# A nanobody against the ATP-dependent Clp protease adapter protein ClpS from Umboniibacter

Target sequence: MSDELIHFDGSTATLADKPALKKPPMYQVVMHNDDYTPMDFVVDVLMQIFFLDEAAATSVMMAVHQKGKGVAGIYPKDIAETKTMIVNQVAQEHEHPLKCDCEALPDDE

Starting binder, numbered sequentially along the chain: QVQLVESGGGLVQAGGSLRLSCAASGFTFPIIFAAWYRQAPGKEREWVAAILVESGSTKYADSVKGRFTISRDNAKNTVYLQMNSLKPEDTAVYYCYVNSKGDYWGQGTQVTVSA

Here is the predicted structure of the unmutated complex.
């Protein structure tokens, strides 16, 4: 009797309780430039919320300054929206105008 | 080995309370922030609550404000969701998410609220 199971990642899987997997749509969290939010605050947010090291966080902060926006990270929709909301709330609590939003990646499947 | 273990789910009558726990073990780096998500049958997973672990700053979805409270115990690497005044529409699988040098998800715990 031949096996009819489809393997992904090199292990046996069953379909009994779950629909077939699709790659979830990915979203990038975009941080926008303003003239008032301190550089150290932006770097701290990128390190703490997006888990960038200091060099990477500084590079994103520089991209925000030079290009008007920078990508803080790429996540499935629910995570991207959550990180966006947390950044915007934390910035408001510290009286900074820093804003993020998130947007779907084009055909990066 | 890194593990996230959710507990505290179950069957409860409307108006009741449950407390979910998400115990993190095997992490070598601090948990930076944590969140709870939920997914009802046939619906997309939705965010419920989040906490910045170091500062304690919290945020909630509008549908749960005033009823749910997220908290943490940093000494135990555990995050909690206190759910009060539960409604049938709160029925879902609840997932713990943490950020600790990566994005980590628990396997989920079922919460069922009967009328």

All structures and binding effects described here are computed rather than measured.

## Tyr97Pro and Gly102Gln

Given Tyr97Pro and Gly102Gln, the model expects weaker binding than for the starting design. In the binder's CDR3, Tyr97 grazes target Ile79 and Lys83, and Gly102 grazes target Phe51. The variant has no reliable pose, perhaps because adding a proline or removing a glycine restricts the backbone.

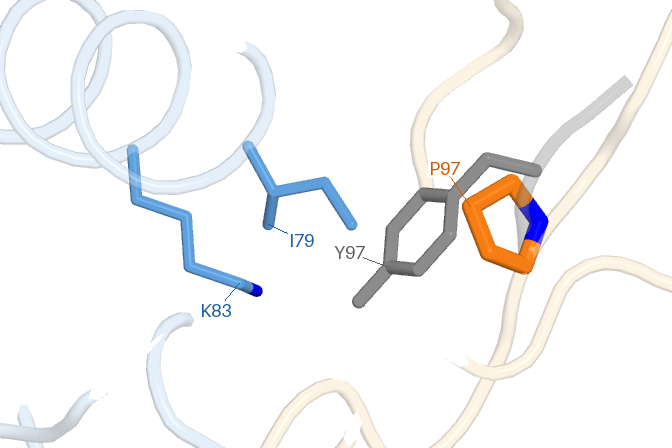
Tyr97Pro near target Ile79 and Lys83, with the old side chain gray, the new one orange and target residues blue. These views use one predicted model apiece and draw its polar contacts as dashes; only those that persist from model to model count as bonds in the text.

## Ser57Gln and Ser100Val

Swap in Ser57Gln and Ser100Val and the nanobody is predicted to be a weaker binder. Ser57 in CDR2 hydrogen-bonds to target Glu93, while Ser100 in CDR3 has no consistent partner. The variant cannot be placed confidently; glutamine may be too long to reproduce serine's bond.

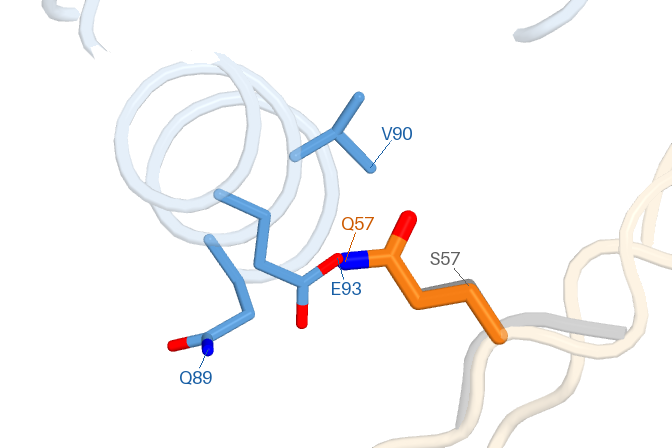
Ser57Gln, overlaid on the earlier pose, with target Gln89, Val90 and Glu93.

## Ile32Thr and Leu52Ile

Predicted binding with Ile32Thr and Leu52Ile improves greatly, making this the running best. In CDR2, Leu52 packs against target Val90 alone, whereas Ile52 also reaches Ile86 and Gln89. In CDR1, Thr32 brushes target Ile49 as well as Gln48. Binder Tyr37 loses its hydrogen bond to the target's Asp78 backbone. Isoleucine's earlier branching may fit the helix better, though either substitution could be responsible.

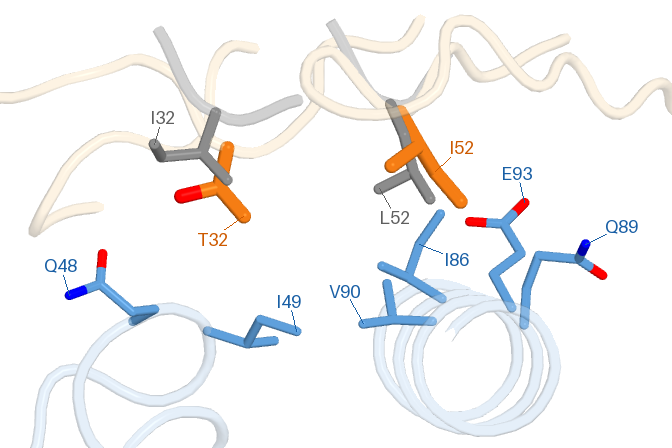
Leu52Ile and Ile32Thr, with the old binder overlaid on the new pose, near target Gln48, Ile49, Ile86, Gln89 and Val90.

## Thr32Ile and Phe33Trp

With Thr32Ile and Phe33Trp, the model expects diminished binding. Restoring Ile32 gives up the light touch on target Ile49. Next door, Trp33 lies against target Thr82 and Ile86 just as Phe33 does, so the larger ring finds no new partner.

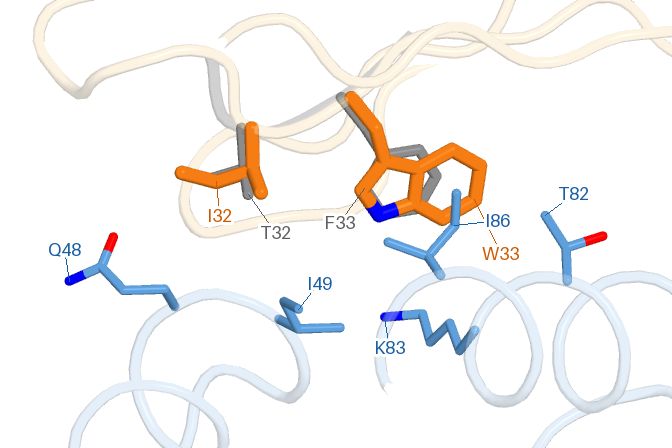
Phe33Trp and Thr32Ile beside target Gln48, Ile49, Thr82 and Ile86.

## Ser55Asn and Gly102Val

Swap in Ser55Asn and Gly102Val and the computed result is a much weaker binder. Asn55 in CDR2 keeps serine's hydrogen bond to target Glu93, and Val102, like glycine, only grazes target Phe51. Binder Thr32 settles against target Gln48, while binder Asp103 leaves Phe51. These small shifts hardly explain the loss; CDR3 may need glycine's flexibility.

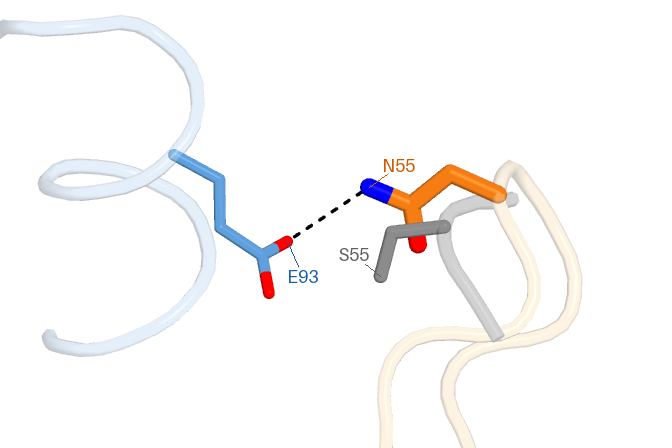
Ser55Asn beside target Glu93.

## Tyr97Met

Modelled binding with Tyr97Met improves, and this variant becomes the running best. Tyr97 skims target Phe51 and Lys83, while Met97 makes no lasting target contact. The contacts do not explain the gain, although a slimmer, flexible side chain might let its neighbors settle better.

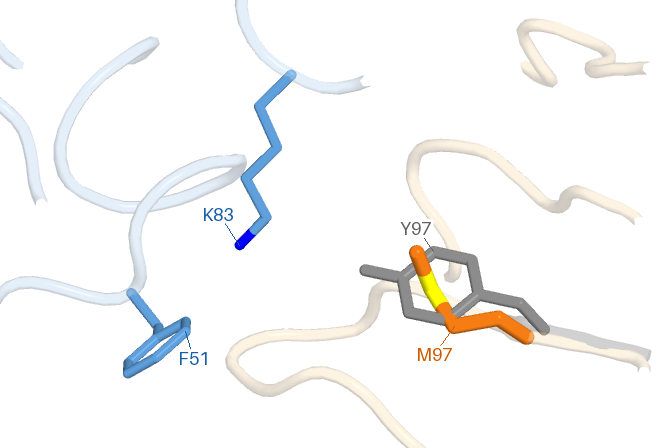
Tyr97Met near target Phe51 and Lys83.

## Lys59Phe and Asp103Glu

Given Lys59Phe and Asp103Glu, the model expects sharply diminished binding. Lys59 in CDR2 lies against target Met85 and Gln89; Phe59 keeps only Gln89. Glu103 in CDR3 preserves aspartate's salt bridge to target Lys83 but trades Phe51 for Tyr75 and Ile79. The pose shifts, and binder Asn99 gains a hydrogen bond to Lys83. Either substitution could be disturbing the fit.

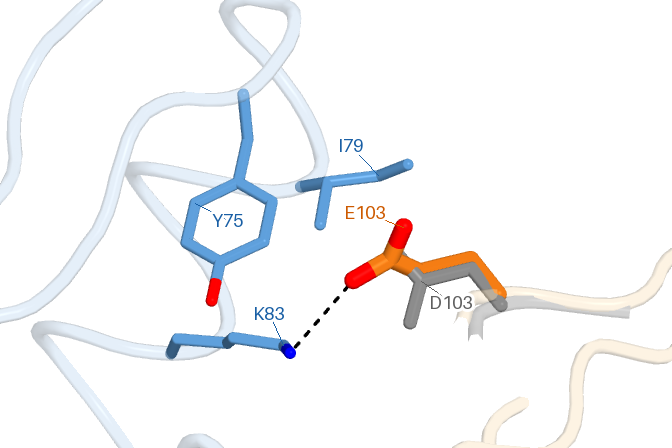
Asp103Glu, with the old binder overlaid on the new pose, near target Tyr75, Ile79 and Lys83.

## Asp103Ala

Swap in Asp103Ala alone and the predicted result is a far weaker binder. Alanine touches target Ile79 but loses both the Lys83 salt bridge and the Phe51 packing. Binder Phe33, Asn99 and Lys101 gain contacts with target Ile49, Lys83 and Phe51, respectively, without compensating. I infer that a carboxylate facing Lys83 matters.

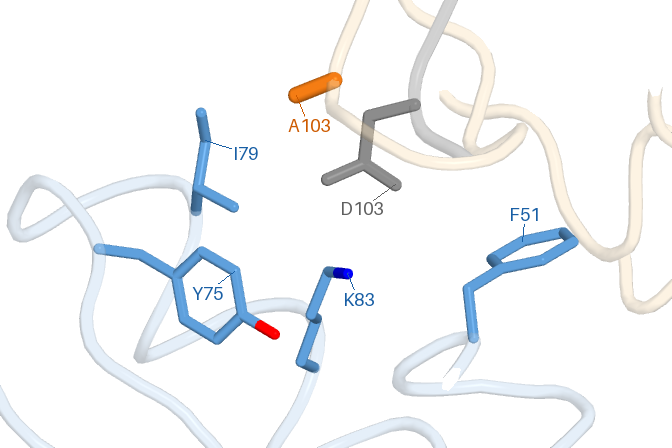
Asp103Ala with target Phe51, Ile79 and Lys83.

## Thr32Pro and Asp103Glu

Computed binding with Thr32Pro and Asp103Glu worsens. Pro32 presses against target Gln48 and Ile49, which threonine only brushes, and binder Phe33 also reaches Ile49. Glu103 keeps the salt bridge and Phe51 contact, adding packing against target Ile79 and Lys83. Binder Asn99 exchanges its hydrogen bond to the target's Ile49 backbone for bonds to the Gln48 backbone and Lys83. Glutamate's extra length may displace CDR3, offsetting the added packing.

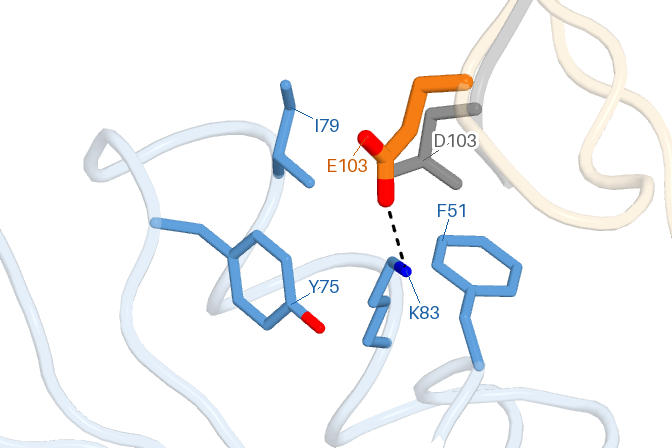
Asp103Glu among target Phe51, Tyr75, Ile79 and Lys83.

## Phe33Asn

Given Phe33Asn, the model expects greatly reduced binding. The phenyl ring rests on target Thr82 and Ile86, and without it no convincing pose emerges. A small polar amide probably cannot cover this largely nonpolar patch of helix.

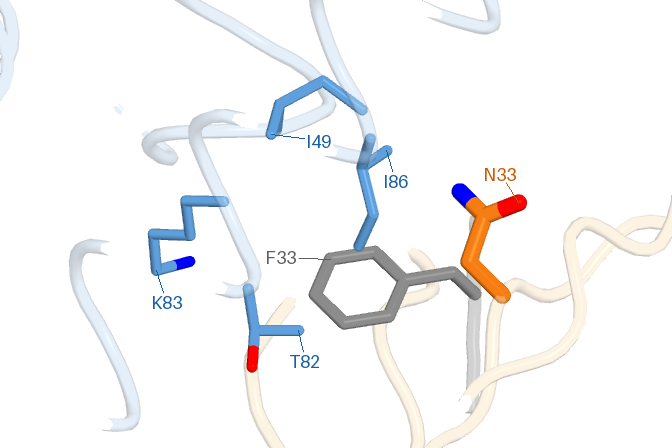
Phe33Asn near target Thr82 and Ile86.

## Ala50Pro and Lys101Tyr

Swap in Ala50Pro and Lys101Tyr and the nanobody is predicted to be a stronger binder, so both carry forward in the running best. In CDR2, Ala50 just reaches target Met85 and Ile86, whereas Pro50 packs against both and Thr82. In CDR3, Tyr101 sits against target Met47 and Gln48, where lysine only skims these and Phe51.

In the binder's framework, Tyr37 gains packing against target Thr82, and Arg45 and Trp47 against target Asp78, while binder Lys59 leaves Gln89. Both new rings plausibly fill loosely occupied space, but their contributions cannot be separated.

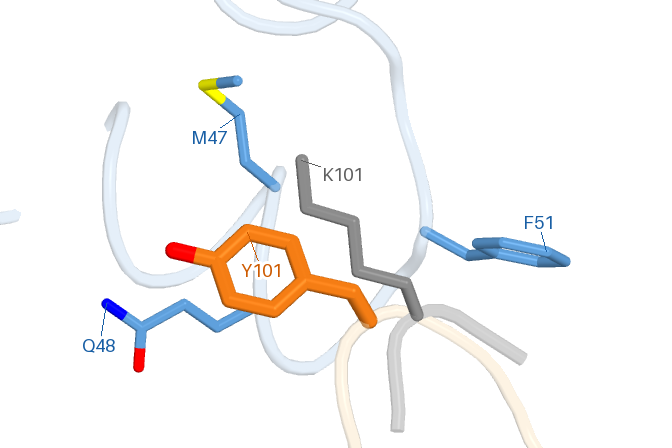
Lys101Tyr beside target Met47, Gln48 and Phe51.

## Phe33Gln and Gly102Ala

Predicted binding with Phe33Gln and Gly102Ala worsens severely, and the pose is uncertain. Gly102 only grazes target Gln48 and Phe51, whereas Phe33 covers target Thr82 and Ile86. As with asparagine, replacing that ring with an amide could be enough, though losing the glycine may contribute.

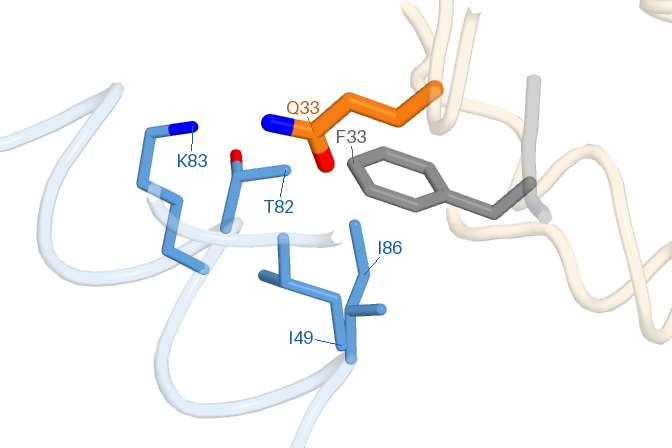
Phe33Gln near target Thr82 and Ile86.

## Phe33Glu and Ile52Val

Given Phe33Glu and Ile52Val, the model expects much poorer binding and finds no dependable pose. Glutamate brings a charge to where Phe33 meets target Thr82 and Ile86, and valine shortens the side chain spanning target Ile86, Gln89 and Val90. Both probably erode the same hydrophobic contact surface.

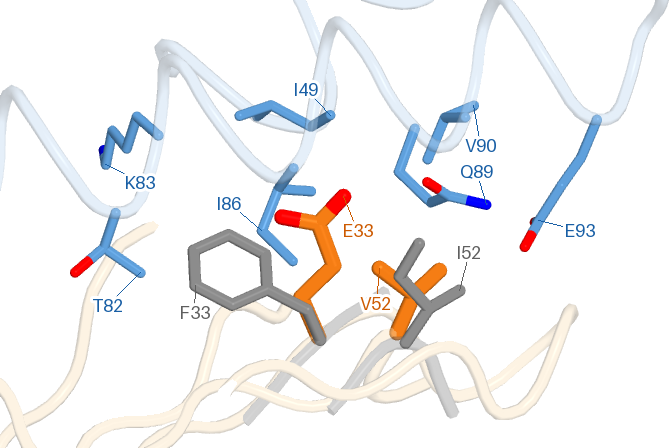
Phe33Glu and Ile52Val, overlaid on the earlier pose, with target Thr82, Ile86, Gln89 and Val90.

## Ser55Thr and Asp103Glu

Swap in Ser55Thr and Asp103Glu and the modelled result is a much weaker binder. Thr55 keeps the hydrogen bond to target Glu93 and packs against it too. Glu103 retains the Lys83 salt bridge and adds target Phe51 and Ile79.

Elsewhere, binder Thr32 loses target Ile49 and binder Pro50 loses target Ile86. Binder Asn99 gains Phe51 contact and again switches its backbone partner from Ile49 to Gln48. That recurrence suggests glutamate rearranges the loop, although it is never tested alone.

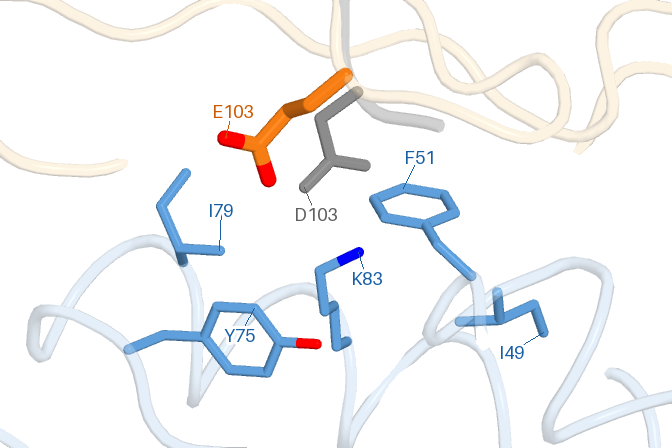
Asp103Glu with target Ile49, Phe51, Ile79 and Lys83.

## Thr32Tyr and Asp103Gly

Computed binding with Thr32Tyr and Asp103Gly falls steeply, leaving no trustworthy pose. Thr32 by now packs against target Ile49, where tyrosine may be too bulky. Glycine cannot form the salt bridge to target Lys83, a loss that the alanine variant suggests could suffice.

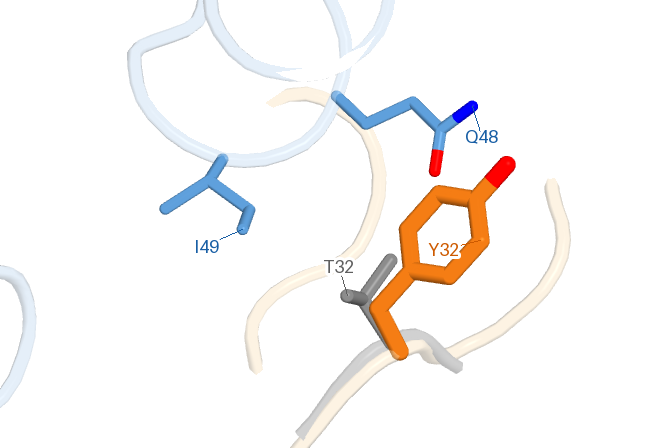
Thr32Tyr, overlaid on the earlier pose, near target Gln48 and Ile49.

## Tyr101Phe

Given Tyr101Phe, the model expects essentially unaltered binding, and the running best keeps tyrosine. Both rings lie against target Met47 and Gln48, so the hydroxyl appears dispensable.

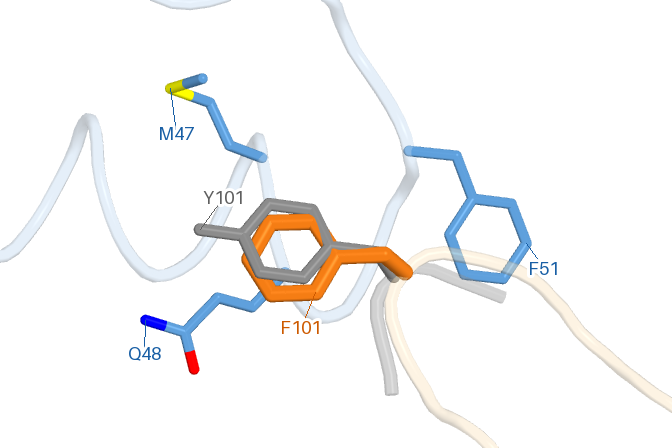
Tyr101Phe beside target Met47, Gln48 and Phe51.

## The final design

The best design overall carries Ile32Thr, Ala50Pro, Leu52Ile, Tyr97Met and Lys101Tyr. It has a confidently modelled interface and is predicted to bind far better than the starting design.

Final binder sequence: QVQLVESGGGLVQAGGSLRLSCAASGFTFPITFAAWYRQAPGKEREWVAPIIVESGSTKYADSVKGRFTISRDNAKNTVYLQMNSLKPEDTAVYYCMVNSYGDYWGQGTQVTVSA

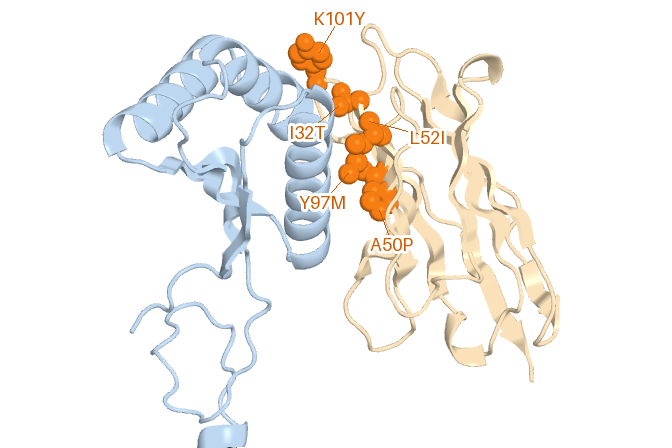
The final complex, with the target pale blue, the binder pale orange and side chains that differ from the start as orange spheres.

## What this target wants from a binder

The predictions favor nonpolar cover for the target helix bearing Thr82, Met85, Ile86 and Val90, supplied by binder Phe33, Pro50 and Ile52. Framework Tyr37, Arg45, Trp47 and Trp105 extend the interface over target Asp78, Ile79 and Glu81. Along the target's Met47 to Ile49, they favor a compact threonine at binder position 32 and an aromatic ring at 101. Methionine is preferred to tyrosine at binder position 97, for unclear reasons.

Short polar side chains suit the target's charges: binder Asp103 pairs with Lys83, and binder Ser55 and Ser57 hydrogen-bond to Glu93.

Above all, the predictions argue against putting a polar residue at binder position 33 or removing the charge at 103. Glutamate at 103, larger residues at 55 or 57, and replacements for Gly102 also fare poorly, though only ever tested alongside other substitutions. Extra contacts alone do not ensure better predicted binding.